Client: Which surface of my target, the anti-sigma factor antagonist from a Solirubrobacterales bacterium, does this 90-residue minibinder cover?

The target is: MREEAAITVQDNLRVQVQVQDGLILLAVSGELDLASAPMLAEQLQRADEVDADVVLVDLRELDFMDSTGLHLLLKAHKRAQELGRRFVLVKGNKQIERLLSLTGVDEKLVIVDSPEELPSD

The starting binder is: SEEEEELRRERRYAEEFSRLLSRVAERGDLESLRELVRFIYRRAREKSFVRIILARFLRHVEEEGDREGIFRRVRAYFEAIRDIREFVRQ

Consultant: It covers the target's loops around E31 to L34 and F64 to D66, plus largely helical stretches from S67 to H77 and Q95 to L109. Binder helices 1, 3 and 4 make the contacts. Every structure, gain, loss and tie here is computed rather than measured.

Client: The starting binder is the current lead. E to R at position 6 with R to G at position 56: keep or toss?

Consultant: Toss; predicted binding worsens. On helix 3, R56 pairs with target E31 and rests against F64. Glycine gives up both and hydrogen-bonds through backbone to target D66, while binder H60 loses its bond to target D33. Position 6 loses only a glancing contact with target R98. The glycine is the likelier culprit, though this step cannot separate the two.

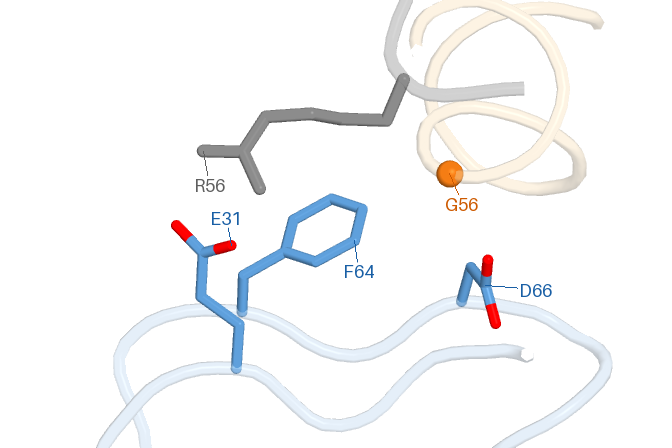
R to G at position 56 near target E31, F64 and D66, with the old side chain gray, the new residue orange and target residues blue. The close-ups each come from a single predicted structure, whose polar contacts are dashed; only those that persist from model to model count as bonds in the text.

Client: How does L to I at position 7 compare with the current lead?

Consultant: It probably matches it, so L7 stays. On helix 1, leucine lies against target R98 and L102, whereas isoleucine only grazes R98. That packing seems to contribute little here.

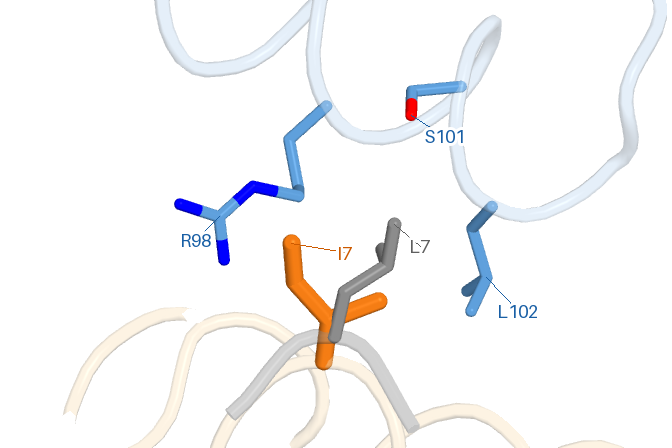
L to I at position 7, beside target R98, S101 and L102.

Client: Would you keep or drop I to L at position 81?

Consultant: Either way; modelled binding doesn't shift. Leucine brings this helix 4 position into fuller contact with target S67, and binder E6 and Q90 gain polar links to target R98 and K108. Those additions bring no clear benefit, so I81 stays.

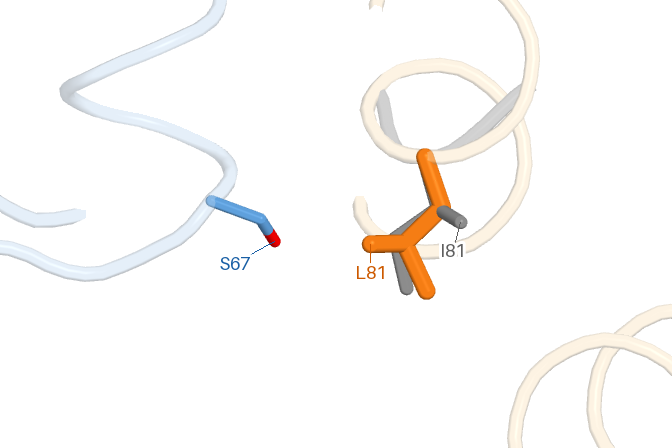
I to L at position 81, beside target S67.

Client: A to G at position 80: keep or toss?

Consultant: Toss; predicted binding worsens sharply. The alanine on helix 4 nestles against target T68 and H71. The variant cannot be placed reliably on the target, so its contacts are unknown. Glycine removes the methyl group and tends to loosen helices, and either effect could be responsible.

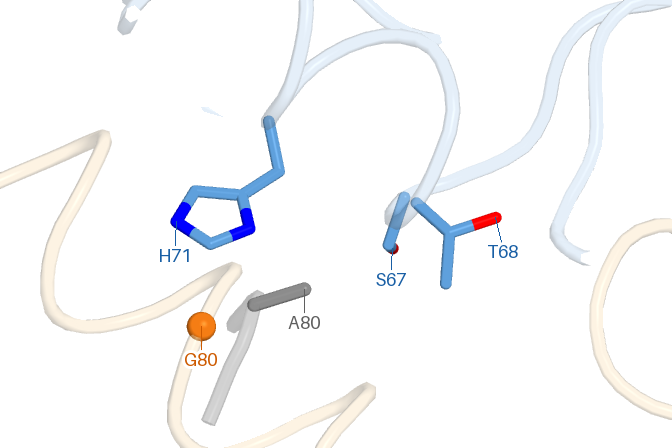
A to G at position 80, laid onto the earlier design's pose near target S67, T68 and H71.

Client: Evaluate I to R at position 52 with H to N at position 60.

Consultant: The pair probably outperforms the current lead, and takes its place. Both helix 3 positions keep their partners: R52 lies against target F64, and N60 hydrogen-bonds to target D33. Binder R56 adds packing and a salt bridge with D33, and binder A14 meets target L102. The smaller asparagine may give R56 room, but this step alone credits neither mutation.

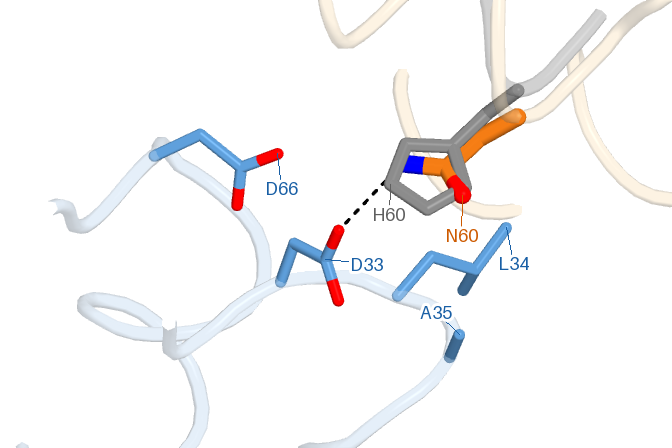
H to N at position 60, near target D33, L34, A35 and D66.

Client: Would you keep E to Q at position 3?

Consultant: Either way; expected binding is unchanged, and E3 stays. Near the start of helix 1, glutamate only brushes target R98, and glutamine finds no lasting partner. This charge appears dispensable.

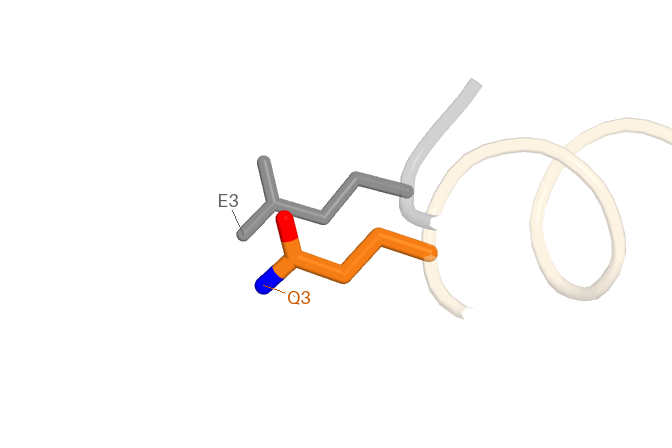
E to Q at position 3, with no target residue close enough to draw.

Client: R to Y at position 56: keep or toss?

Consultant: Toss; computed binding falls steeply. Arginine bridges target E31 and D33 and leans on F64, while tyrosine hardly reaches D33. Binder N60 also loses its hydrogen bond to that aspartate. A neutral ring apparently cannot replace a flexible, positive side chain beside two acids.

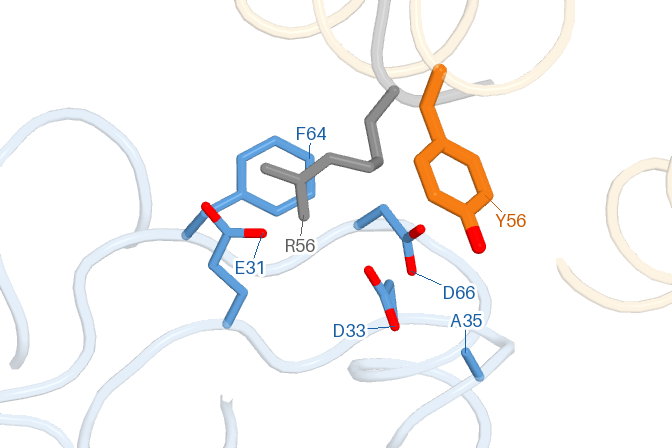
R to Y at position 56, near target E31, D33 and F64.

Client: How does A to F at position 14 compare?

Consultant: It probably outperforms the current lead, and is carried forward. Both residues contact target L102 from helix 1. The larger ring plausibly buries more of that hydrophobic surface than a methyl group can.

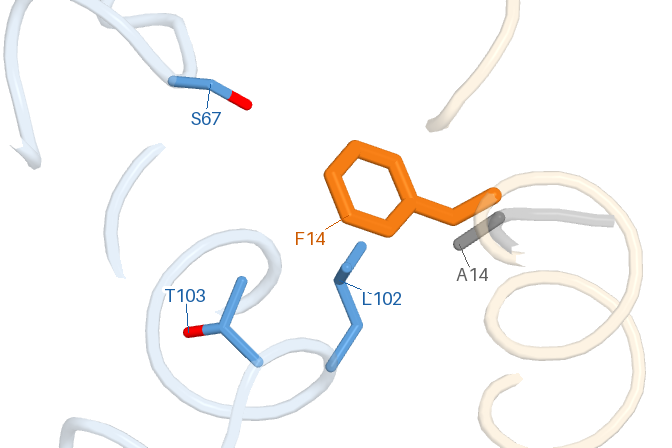
A to F at position 14, near target S67, L102 and T103.

Client: Would you keep or drop E to Y at position 3 with E to K at position 10?

Consultant: Drop it; predicted binding suffers. In the current lead, both glutamates form salt bridges with target R98. Y3 and K10 merely skim target S101 and L102, respectively, and binder L7 slips off L102. Removing both acids and adding a positive charge probably suits R98 poorly, though each mutation's share is unclear.

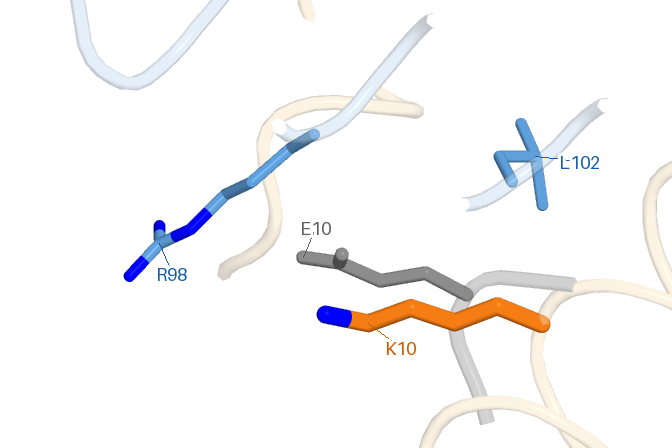
E to K at position 10, near target R98 and L102.

Client: R to I at position 43: keep or toss?

Consultant: Keep; modelled binding improves, and I43 joins the current lead. Neither residue at this helix 2 position makes lasting contact with the target, so the contacts don't explain the gain.

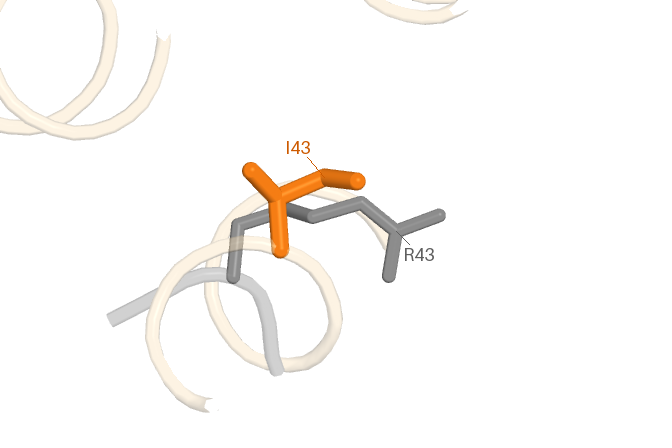
R to I at position 43, with no target residue close enough to draw.

Client: Evaluate R to E at position 75 with A to I at position 76.

Consultant: The pair probably matches the current lead, so neither is adopted. On helix 4, position 75 has no steady partner either way. I76 sits more fully against target L34 than alanine does, but binder A80 loses contact with target T68, perhaps an even trade.

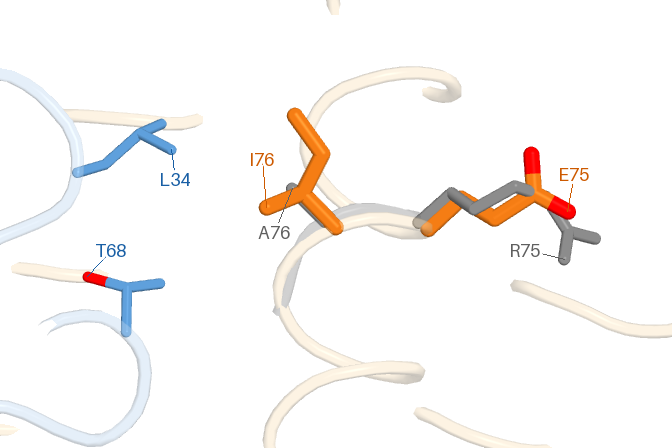
A to I at position 76 and R to E at position 75, with target L34 and T68.

Client: Would you keep R to I at position 56 with I to M at position 84?

Consultant: Drop it; predicted binding suffers badly. I56 still touches target D33 and F64 but cannot form salt bridges. Binder R52 and R59 take up pairing with the target's acids without rescuing the design. On helix 4, M84 keeps target S67, L70, L74 and T103 but loses H71. The earlier steps make losing R56 a suspect, although methionine may contribute.

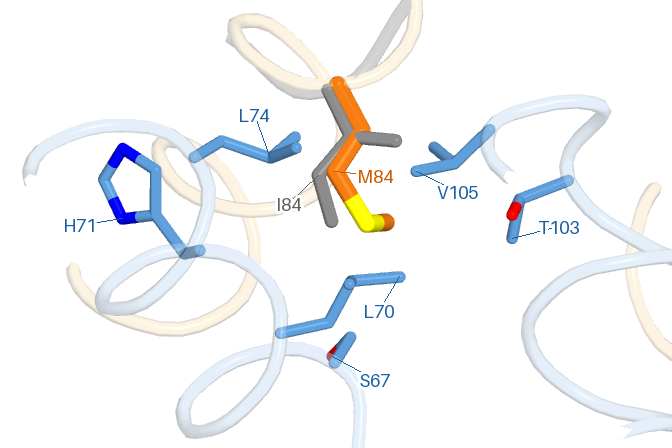
I to M at position 84, among target S67, L70, H71, L74 and T103.

Client: E to R at position 6 with A to I at position 76: keep or toss?

Consultant: Either; computed binding is unaffected, and the current lead stands. R6 puts a like charge near target R98, while I76 again gains on target L34 as binder A80 loses target T68. Tolerance of R6 here points further toward the glycine as the first step's problem.

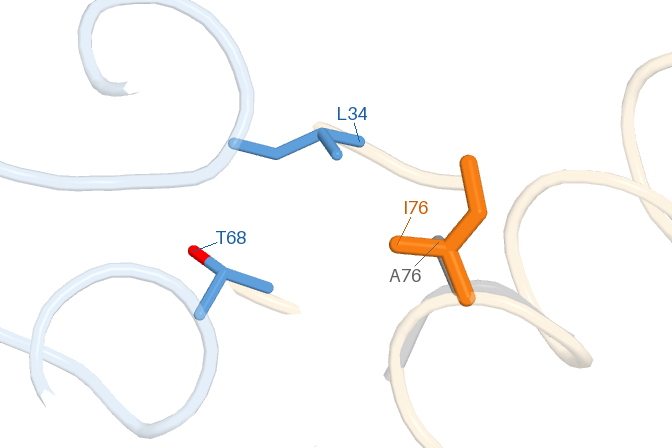
A to I at position 76, beside target L34 and T68.

Client: How does N to L at position 60 with R to S at position 73 compare?

Consultant: It probably underperforms the current lead, so it is set aside. Leucine touches target D33 but loses asparagine's hydrogen bond to it and the contact with target L34. On helix 4, the short serine scarcely reaches L34, which arginine covers. Either loss could matter.

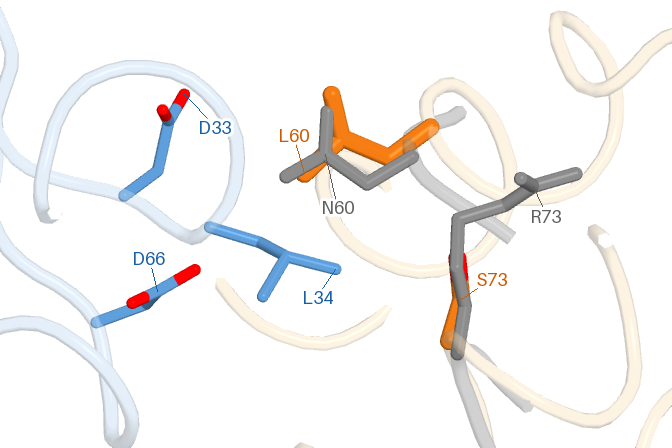
N to L at position 60 and R to S at position 73, near target D33, L34 and D66.

Client: Would you keep or drop V to W at position 50?

Consultant: Drop it; expected binding weakens. Valine on helix 3 only grazes target L102, while tryptophan presses on both L99 and L102. However, binder E10 loses its salt bridge to target R98, F14 its packing on target L102, and N60 its bond to target D33. The bulky ring seems to displace more useful contacts.

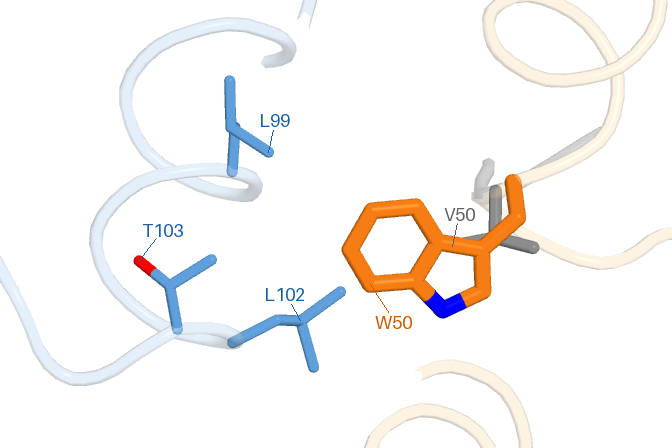
V to W at position 50, near target L99, L102 and T103.

Client: R to E at position 75 alone: keep or toss?

Consultant: Either; predicted binding is unaffected, so R75 stays. Neither side chain engages the target steadily, which probably explains why reversing the charge is tolerated.

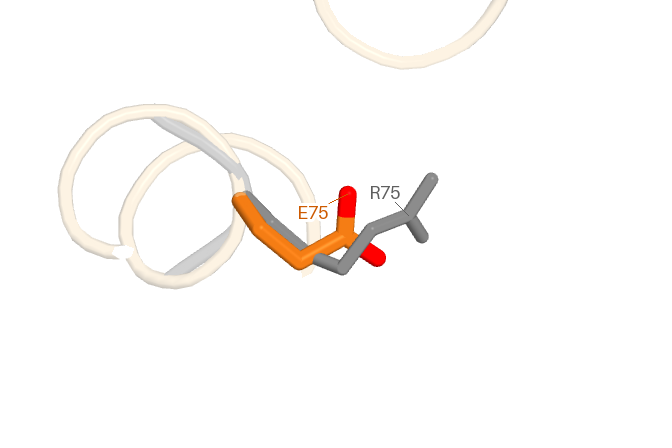
R to E at position 75, with no target residue close enough to draw.

Client: Evaluate E to D at position 10.

Consultant: It probably matches the current lead, which keeps E10. The shorter aspartate still forms the salt bridge with target R98, suggesting that charge matters more than reach.

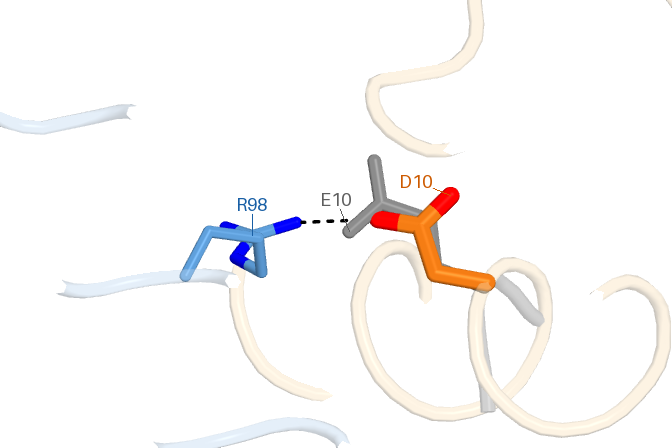
E to D at position 10, beside target R98.

Client: Would you keep E to D at position 10 with E to R at position 15?

Consultant: Either way; modelled binding doesn't shift, and neither is carried forward. D10 again pairs with target R98, and position 15 on helix 1 has no stable target contact with either charge.

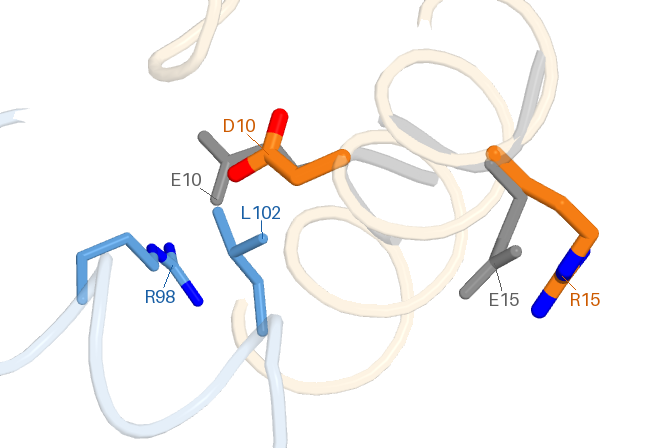
E to D at position 10 and E to R at position 15, with target R98 and L102.

Client: R to I at position 52: keep or toss?

Consultant: Either; computed binding is about the same, so R52 stays. Restoring isoleucine loosens the contact with target F64, and binder L7 and F49 come off target L102, at no clear cost. This suggests N60 supplies most of the gain from the earlier pair, though the surrounding design now differs.

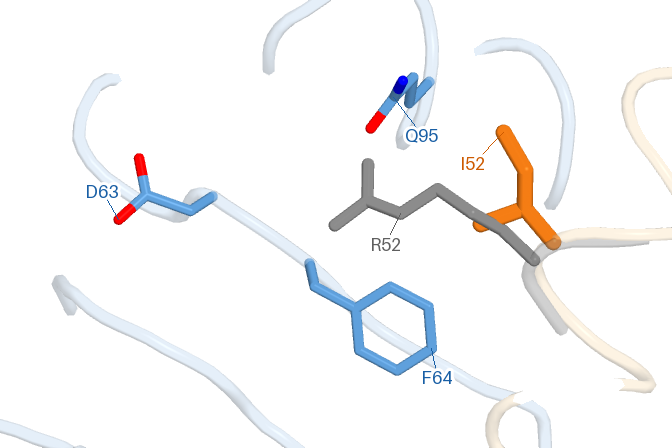
R to I at position 52, near target D63, F64 and Q95.

Client: Which design comes out best overall?

Consultant: The one carrying A to F at position 14, R to I at position 43, I to R at position 52 and H to N at position 60. It is predicted to bind far better than the start, with a confidently modelled interface.

Its sequence is: SEEEEELRRERRYFEEFSRLLSRVAERGDLESLRELVRFIYRIAREKSFVRRILARFLRNVEEEGDREGIFRRVRAYFEAIRDIREFVRQ

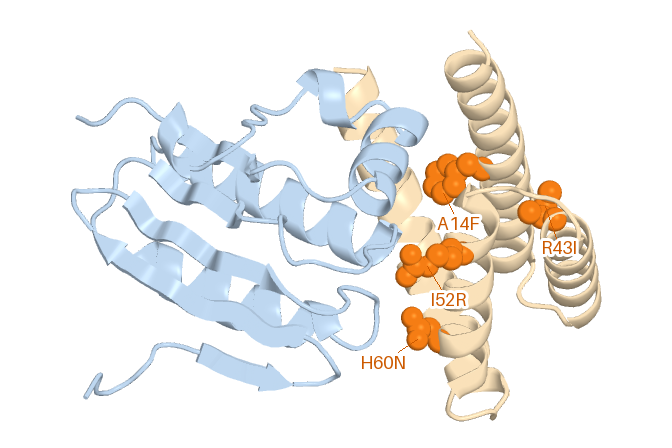
The whole final complex, with the target pale blue, the binder pale orange and side chains that differ from the start as orange spheres.

Client: So what does this target want from a binder?

Consultant: The predictions favor matched charges at two sites: arginine at binder position 56 for target E31 and D33, and either acid at position 10 for target R98. They also favor a compact hydrogen-bonding asparagine at 60 for target D33, phenylalanine at 14 over target L102 and T103, and alanine at 80 against target T68 and H71. Isoleucine at 43 is favored for reasons the contacts leave open.

Much of the remaining modelled interface rests on hydrophobic and aromatic residues. Binder F49 and I53 meet target L99, Y77 covers target L34, D66 and T68, and I84, F87 and V88 line the patch around target L74 and V105. None of these is mutated alone, so their preferences are less certain.

The predictions argue against replacing R56, putting glycine at 80, crowding position 50 with tryptophan, removing the acids at 3 and 10 together, or giving up N60 and R73 together. They favor added bulk only where the existing salt bridges and hydrogen bonds survive.